Researcher: The target is the bacterial flagellar basal-body rod protein FlgF.

Target sequence: MIKGFYSAVSAMVANANRQQVLAHNAANMDTPGFKQVLSSFDEFWKTPVVFPPGNLQNLSAMTYSGMLGLGVENAPEISDFTQGALQLTGNMFDLALEGEGFFRIETEAGERYTRDGRFIRDAEGQLVTVDGNYVLDENGNHITLPNGQILIDQNGQVLSEDNLIAQIGMVIFENPAEELTPDEGNLFEAAAAATGEGSPQVLQGYLEMSNVNPTQLMTQLVEVARTYEAAQKMVQNQDELTGKAISTLGRIG

Starting minibinder: MSENERRVYRGAGEVAKVIFETGINPEELLDRLEELAQRYEEEGDEEALREAAESMEDFLDEAEANQ

Here is the predicted structure of the unmutated complex.
Amino acid sequence: MIKGFYSAVSAMVANANRQQVLAHNAANMDTPGFKQVLSSFDEFWKTPVVFPPGNLQNLSAMTYSGMLGLGVENAPEISDFTQGALQLTGNMFDLALEGEGFFRIETEAGERYTRDGRFIRDAEGQLVTVDGNYVLDENGNHITLPNGQILIDQNGQVLSEDNLIAQIGMVIFENPAEELTPDEGNLFEAAAAATGEGSPQVLQGYLEMSNVNPTQLMTQLVEVARTYEAAQKMVQNQDELTGKAISTLGRIG
Amino acid sequence: MSENERRVYRGAGEVAKVIFETGINPEELLDRLEELAQRYEEEGDEEALREAAESMEDFLDEAEANQ
Repeated sequence: MIKGFYSAVSAMVANANRQQVLAHNAANMDTPGFKQVLSSFDEFWKTPVVFPPGNLQNLSAMTYSGMLGLGVENAPEISDFTQGALQLTGNMFDLALEGEGFFRIETEAGERYTRDGRFIRDAEGQLVTVDGNYVLDENGNHITLPNGQILIDQNGQVLSEDNLIAQIGMVIFENPAEELTPDEGNLFEAAAAATGEGSPQVLQGYLEMSNVNPTQLMTQLVEVARTYEAAQKMVQNQDELTGKAISTLGRIG
Repeated sequence: MSENERRVYRGAGEVAKVIFETGINPEELLDRLEELAQRYEEEGDEEALREAAESMEDFLDEAEANQ
């Protein structure tokens, strides 16, 4: 009886996480540069992950321990950094990266990284994101632009009337899924300096679109809904608990 | 991204929210979505995405009207 109740509650917690990830990905389908979030519970539960066998064994053991002892707040979050489609916009300050790499952004909380190339020139002539954060050059300084036409070449060099003004700051992470964590505003935070090598190609007048997959979302919606109903009935049969019970148990740890 | 893809994403998020908040099991919609996902996967048929979006939007309209 008690094992049946814990099993049902664990399934509801895992399923609530899958629903939240699905909703988050769906809400950001139109967000330029958005990288879909994958639920680690889905990768353990449904099919073997395309990781080495050692990773699957470690993740499975960690997930079971976390669900019983540490709670949902310790579940790993994994982003899929597959490149999204490039869309021509024609806007002078829309930039996309082809290949690996991230733009360097300065925020009040420190340096962040993004694939979202929606930039504007502010009232002081500085290159900023749509949220007002500063786009950094290769040296970590703000970029100040003169008025008029700005050309940005494939290397990220910013030109005005054939004069080099700045070099857009870009970094490459060897393994972004392990090195980056999502932050607000479609930004990523890194715990350590980027160590990857290479030169991403910059495309002026383009935006990278979200990499969310509609076929996967439809299938995941069906699975989440049917699994949630079955787990909810099990909880109701044993203790008549609801989603609040899942939230309460998720904080044990 | 096509207009129908955008509608599918929006619908999926809203349907999931309704199911989670209300506990309603829209089995007919779910059966339909499985069929349409398979059709889109196998044929690349944009009509399958449009039909999926419409089915989810119809469900959401009915759920709101019954509030």

Modeller: All structures and binding changes here are computed predictions, not laboratory measurements.

Researcher: The starting design has no reliably placed interface, so the contacts of its Phe20, in helix 1, are unknown. If we put leucine in place of Phe20, do we lose affinity?

Modeller: Yes, predicted affinity falls. This design has no dependable position on the target either, so contacts cannot explain the loss. Phe20 stays.

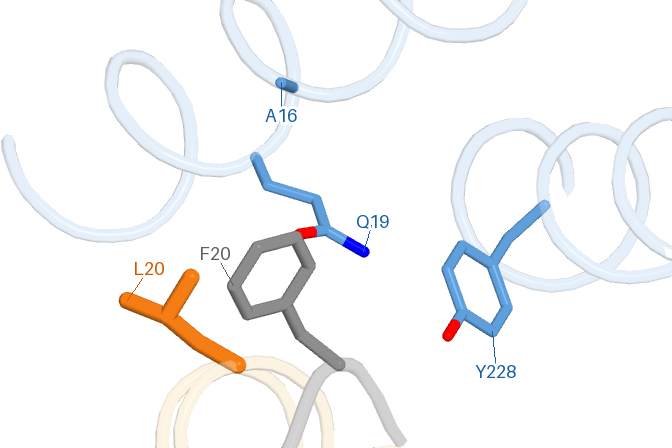
Leucine in place of Phe20, with the old side chain gray, the new one orange and target Ala16, Gln19 and Tyr228 blue. Only one of the repeated predictions is pictured each time, with dashes for its possible hydrogen bonds; the description keeps to bonds found in a majority of the models.

Researcher: Binder Ala37, in helix 2, also has no known partners. Does arginine in place of Ala37 represent an improvement in binding?

Modeller: No, a predicted regression. The placement remains uncertain, so I cannot say what the long, positive side chain meets. It is not carried forward.

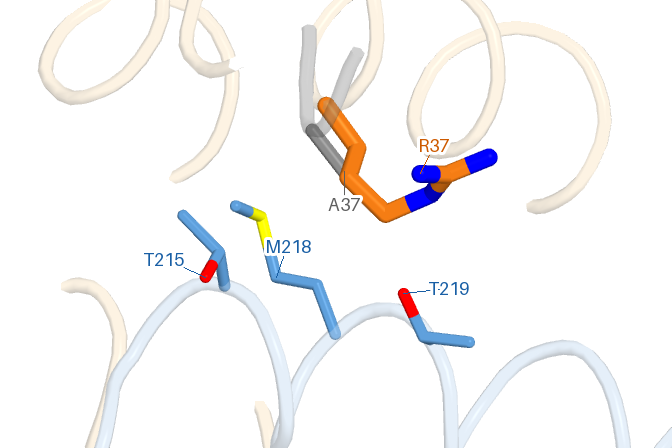
Arginine in place of Ala37, with target Thr215, Met218 and Thr219.

Researcher: Say what phenylalanine in place of Leu30, another helix 2 residue with unresolved contacts, does to the interaction.

Modeller: It loosens the modelled interaction. The ring adds hydrophobic bulk, but without a credible complex the cause is unclear. We keep leucine.

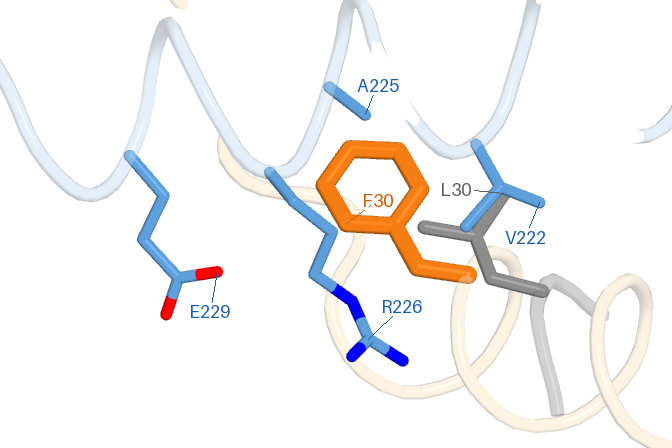
Phenylalanine in place of Leu30, with target Val222, Ala225, Arg226 and Glu229.

Researcher: Can you tell me whether serine in place of Arg6, in helix 1 and without established partners, improves or worsens binding?

Modeller: It is predicted to worsen it. Serine gives up both reach and positive charge, though no trustworthy contacts link either to the result. Arginine stays.

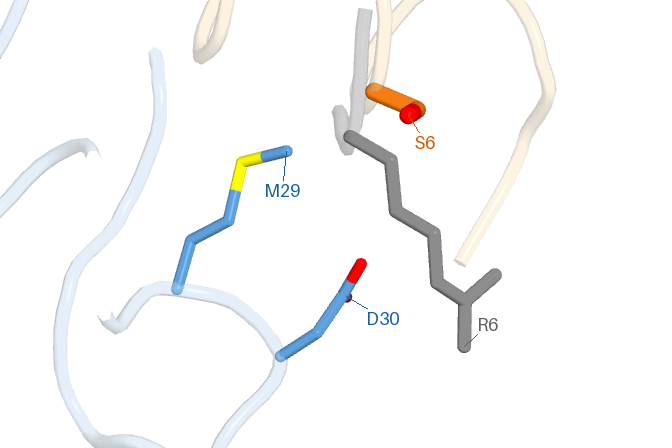
Serine in place of Arg6, with target Met29 and Asp30.

Researcher: What binder Glu34 touches from helix 2 is equally uncertain. If we put isoleucine in place of Glu34, do we lose affinity?

Modeller: Yes, computed affinity falls. Trading an acid for a branched hydrophobic group leaves the docking unsettled and the loss unexplained. The starting sequence remains the working design.

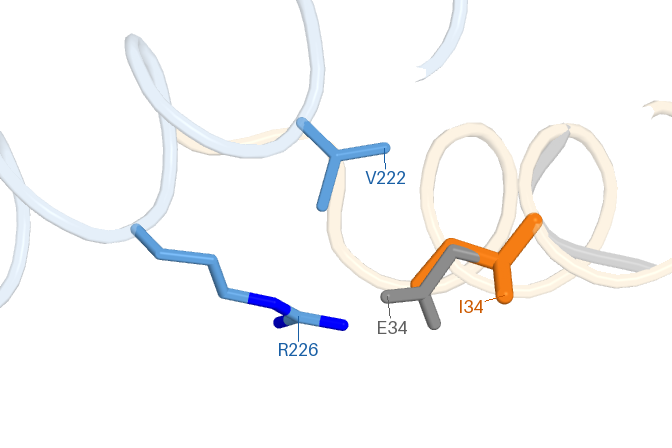
Isoleucine in place of Glu34, with the old binder laid onto the new pose beside target Val222 and Arg226.

Researcher: Binder Ala16, in helix 1, has no assignable contacts. Is methionine in place of Ala16 an improvement?

Modeller: No; predicted binding is neither better nor worse. The binder does take a definite position, with methionine against target Gln19, Leu221, Val224 and Ala225, but those contacts bring no clear gain. It is not adopted.

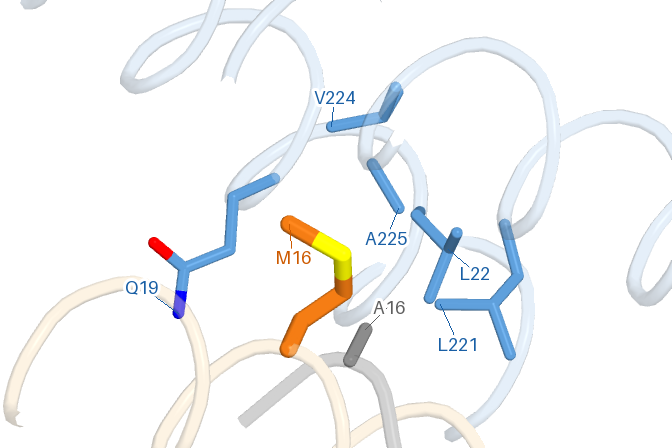
Methionine in place of Ala16, with target Gln19, Leu22, Leu221, Val224 and Ala225.

Researcher: Binder Asn25 lies in the loop between helices 1 and 2, its partners unknown. Say what valine in place of Asn25 does to the interaction.

Modeller: It greatly tightens the predicted interaction. Valine rests against target Tyr228 and Glu229. A compact nonpolar group probably suits the tyrosine ring and the glutamate's carbon stem better than a polar amide does. This becomes the working design.

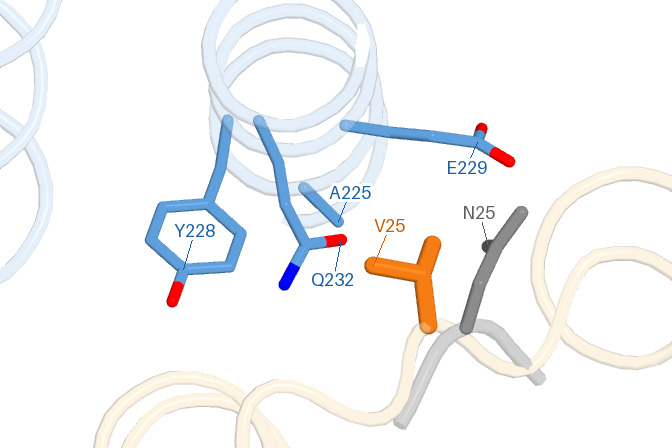
Valine in place of Asn25, with target Ala225, Tyr228, Glu229 and Gln232.

Researcher: In that design, Tyr9 of helix 1 touches target Met29, Val212, Asn213, Pro214 and Leu217, and hydrogen-bonds to the Val212 backbone. Does isoleucine in place of Tyr9 improve or worsen binding?

Modeller: It improves predicted binding by a large margin. Isoleucine loses the hydrogen bond but keeps those neighbours and adds target Ala26, while binder Ala12 gains contact with target Leu221. The smaller, branched side chain may let the helix settle more snugly into this mostly hydrophobic patch. We carry it forward with Val25.

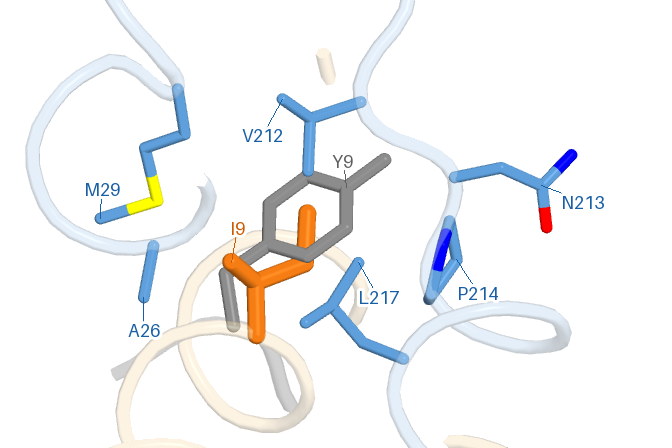
Isoleucine in place of Tyr9, with target Ala26, Met29, Val212, Asn213, Pro214 and Leu217.

Researcher: Binder Phe20 now lies against target Asn15, Gln19, Val224 and Tyr228. If we put leucine in place of Phe20 in this background, do we lose affinity?

Modeller: No, predicted affinity is kept. Leucine loses Asn15 but still reaches the others, suggesting that an aromatic ring is dispensable here, although the same substitution set the starting design back. With no gain, Phe20 stays.

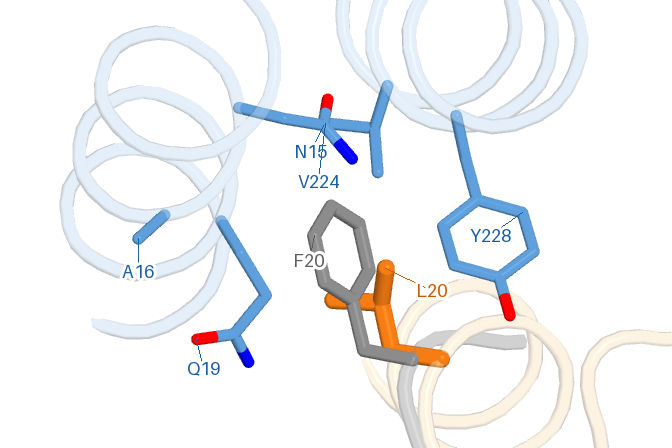
Leucine in place of Phe20, with target Asn15, Ala16, Gln19, Val224 and Tyr228.

Researcher: Glu27, in binder helix 2, touches target Glu229, bringing two negative charges close. Does serine in place of Glu27 represent an improvement?

Modeller: No; modelled binding is about the same. Serine only grazes Glu229, so any relief from repulsion may be offset by lost packing. The working design is unchanged.

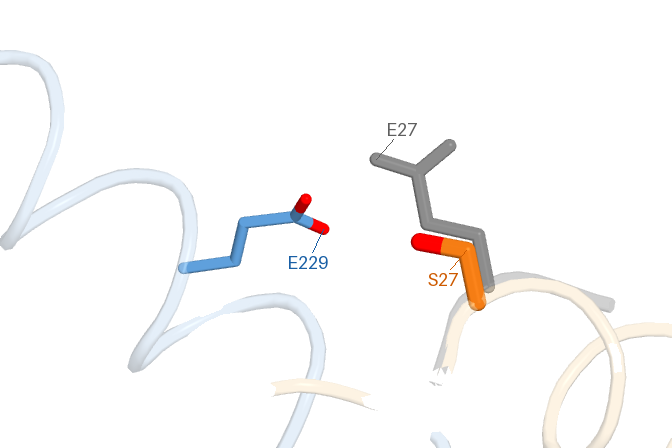
Serine in place of Glu27, with target Glu229.

Researcher: Val8, in binder helix 1, sits against target Pro214 and Met218. Say what tyrosine in place of Val8 does to the interaction.

Modeller: It sharply loosens the predicted interaction. Tyrosine meets the same residues, but binder Ile9 loses its contact with target Asn213. The large ring may fit poorly and disturb the packing next door. We keep valine.

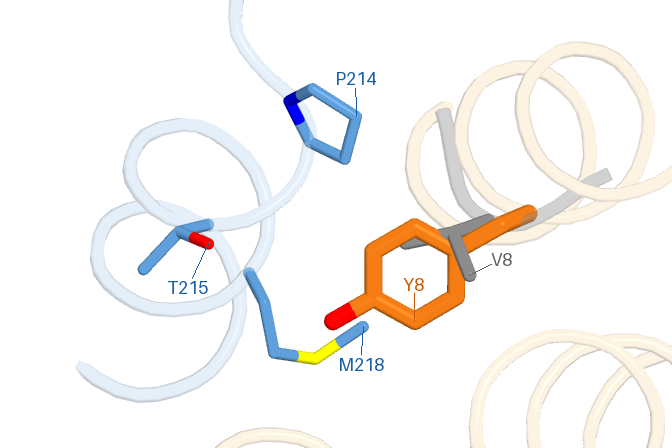
Tyrosine in place of Val8, with target Pro214, Thr215 and Met218.

Researcher: Gly11, in the same helix, makes no consistent contact with the target. Can you tell me whether alanine in place of Gly11 improves or worsens binding?

Modeller: Neither; it looks neutral in the prediction. Alanine generally favors a helix more than glycine does, but it finds no lasting partner either, which probably explains the indifference. Glycine stays.

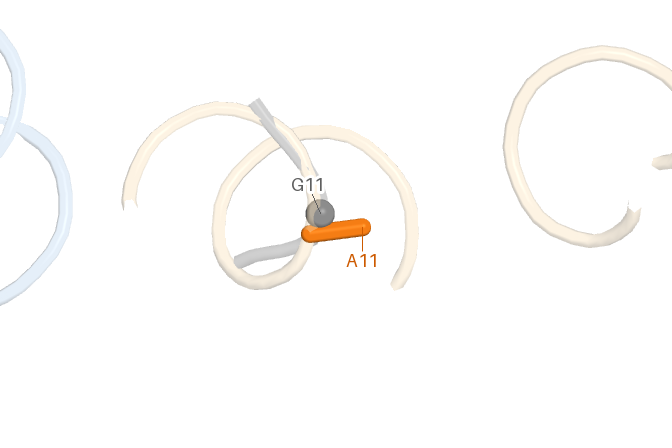
Alanine in place of Gly11, with no target residue close enough to draw.

Researcher: In helix 1, Arg6 touches target Met29 and forms a salt bridge with Asp30, while Ile9 fills the patch around target Ala26 and Leu217. With histidine in place of Arg6 and methionine in place of Ile9, do we lose affinity?

Modeller: Yes, predicted affinity falls. Histidine touches Met29 and Asp30, with a hydrogen bond to Asp30 replacing the salt bridge. Methionine keeps isoleucine's partners except Ala26. Weaker charge pairing or a poorer fit could be responsible, but the two cannot be separated. Neither substitution is kept.

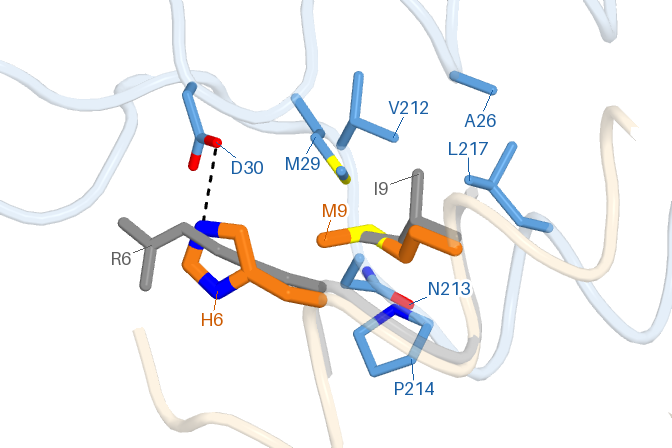
Histidine in place of Arg6 and methionine in place of Ile9, with target residues including Ala26, Met29, Asp30 and Leu217.

Researcher: Lys17, in binder helix 1, only brushes target Gln19. Is glutamate in place of Lys17 an improvement?

Modeller: No; computed binding is neither better nor worse. Glutamate makes the same glancing contact, and reversing a charge probably matters little beside an uncharged, marginal partner. Lysine stays.

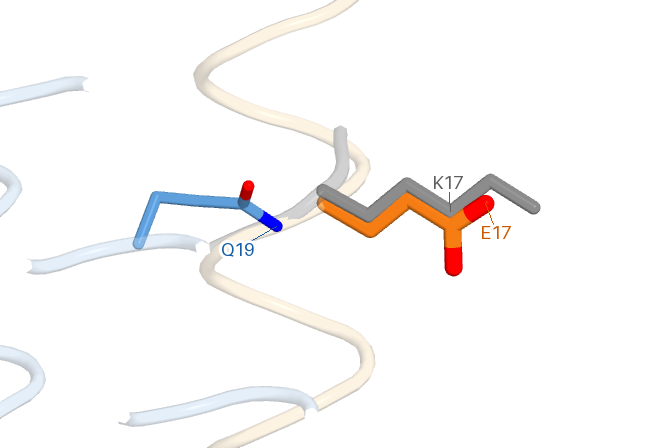
Glutamate in place of Lys17, with target Gln19.

Researcher: Glu41, in binder helix 2, leans on target Thr215. Say what aspartate in place of Glu41 does to the interaction.

Modeller: Nothing notable; the modelled interaction holds. The shorter acid still touches Thr215 and now hydrogen-bonds to it. Binder Tyr40 also reaches Thr215, and binder Val25 reaches target Ala225. The contacts do not explain why these additions bring no gain. We keep Glu41.

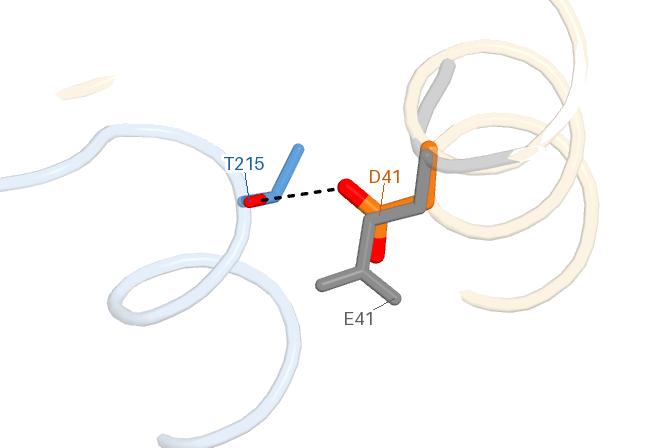
Aspartate in place of Glu41, with target Thr215.

Researcher: Arg10 in helix 1 touches target Met29, and Leu30 in helix 2 lies against target Val222, Ala225 and Arg226. Do valine in place of Arg10 and tryptophan in place of Leu30 together improve or worsen binding?

Modeller: They worsen predicted binding severely. Both positions keep their partners, but binder Glu27 loses contact with target Glu229. Bulky tryptophan might push helix 2 outward, or valine might weaken helix 1; neither can be blamed alone. Both are dropped.

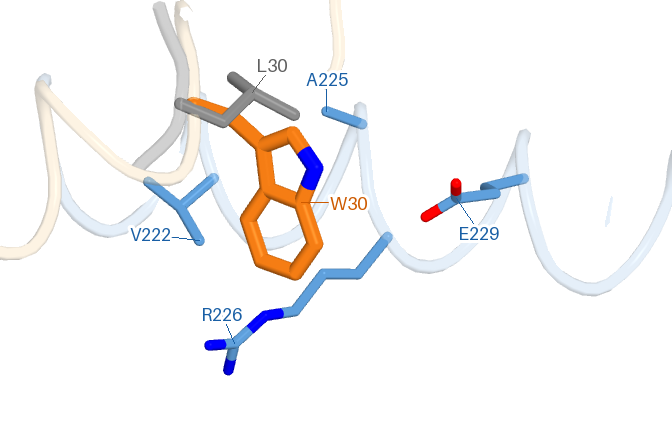
Tryptophan in place of Leu30, with target Val222, Ala225, Arg226 and Glu229.

Researcher: In helix 1, Val8 contacts target Pro214 and Met218, and Ala12 contacts target Leu217 and Leu221. If we put serine in place of Val8 and leucine in place of Ala12, do we lose affinity?

Modeller: Yes, predicted affinity falls steeply. Serine hardly reaches Pro214 and Met218, while leucine keeps alanine's partners and adds Met218. Lost hydrophobic packing at position 8, crowding at position 12, or both could account for it. The working design stands.

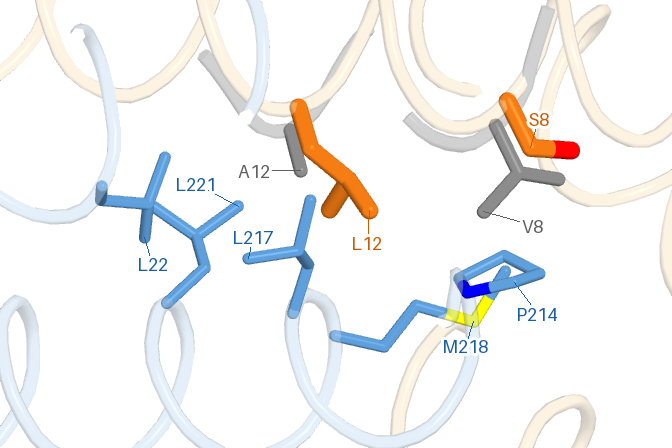
Serine in place of Val8 and leucine in place of Ala12, with target Leu22, Pro214, Leu217, Met218 and Leu221.

Researcher: In helix 2, Glu34 touches target Val222 and forms a salt bridge with Arg226, while Ala37 just skims target Thr215 and Met218. Do isoleucine in place of Glu34 and arginine in place of Ala37 represent an improvement?

Modeller: Yes, a predicted improvement. Isoleucine gives up the salt bridge but stays against Val222. Arginine lies along Thr215 and Met218 and hydrogen-bonds to target Thr219, and binder Ile19 gains contact with target Ala225. A nonpolar partner may suit Val222, while arginine's length probably spans a gap that alanine leaves open.

Neither earns the credit alone. Each was unfavorable by itself in the starting design, so the benefit may depend on their pairing, on Ile9 and Val25, or on both. We keep the pair.

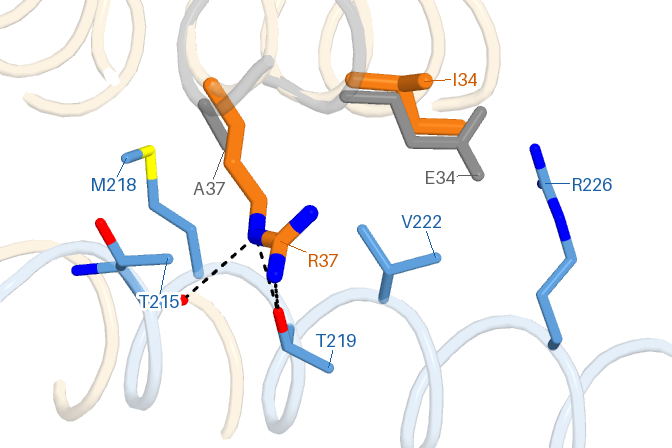
Isoleucine in place of Glu34 and arginine in place of Ala37, with target Thr215, Met218, Thr219, Val222 and Arg226.

Researcher: Which design is best overall?

Modeller: This last one, which is predicted to bind far better than the start and has a confidently modelled interface. It carries isoleucine in place of Tyr9, valine in place of Asn25, isoleucine in place of Glu34 and arginine in place of Ala37.

Final sequence: MSENERRVIRGAGEVAKVIFETGIVPEELLDRLIELRQRYEEEGDEEALREAAESMEDFLDEAEANQ

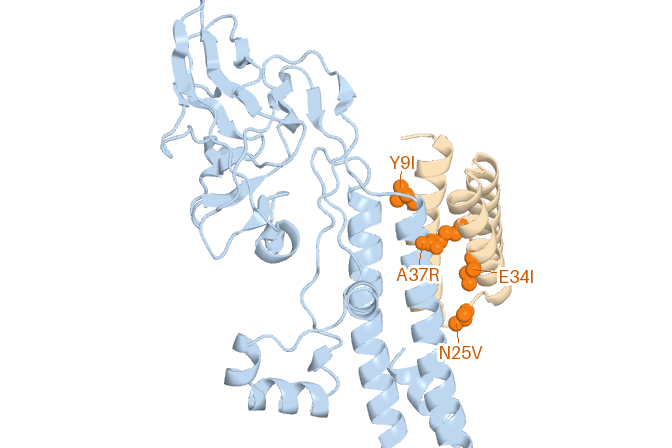
The whole final complex, with the target pale blue, the binder pale orange and side chains that differ from the start as orange spheres.

Researcher: What does this target want from a binder?

Modeller: The predictions favor compact hydrophobic side chains along binder helix 1. Ile9 fits among target Ala26, Met29, Val212, Asn213, Pro214 and Leu217. Beside it, Val8 covers target Pro214 and Met218, and small Ala12 meets target Leu217 and Leu221. In the following loop, they favor nonpolar Val25, which ends up against target Glu229. Positions 9 and 25 give the large individual gains.

On helix 2, they favor Leu30 against target Val222, Ala225 and Arg226, and the combination of hydrophobic Ile34 on target Val222 with long Arg37 reaching target Thr219. Salt bridges join binder Arg6 to target Asp30 and binder Asp31 to target Arg226, though neither bridge's contribution is isolated.

The predictions argue against a bulky ring at position 8, and against three pairs: histidine 6 with methionine 9, valine 10 with tryptophan 30, and serine 8 with leucine 12. Once Ile9 and Val25 are present, the substitutions tried at binder positions 11, 17, 20, 27 and 41 make little difference. Predicted binding appears to depend more on a close fit to the target's hydrophobic surface than on added bulk or any single hydrogen bond.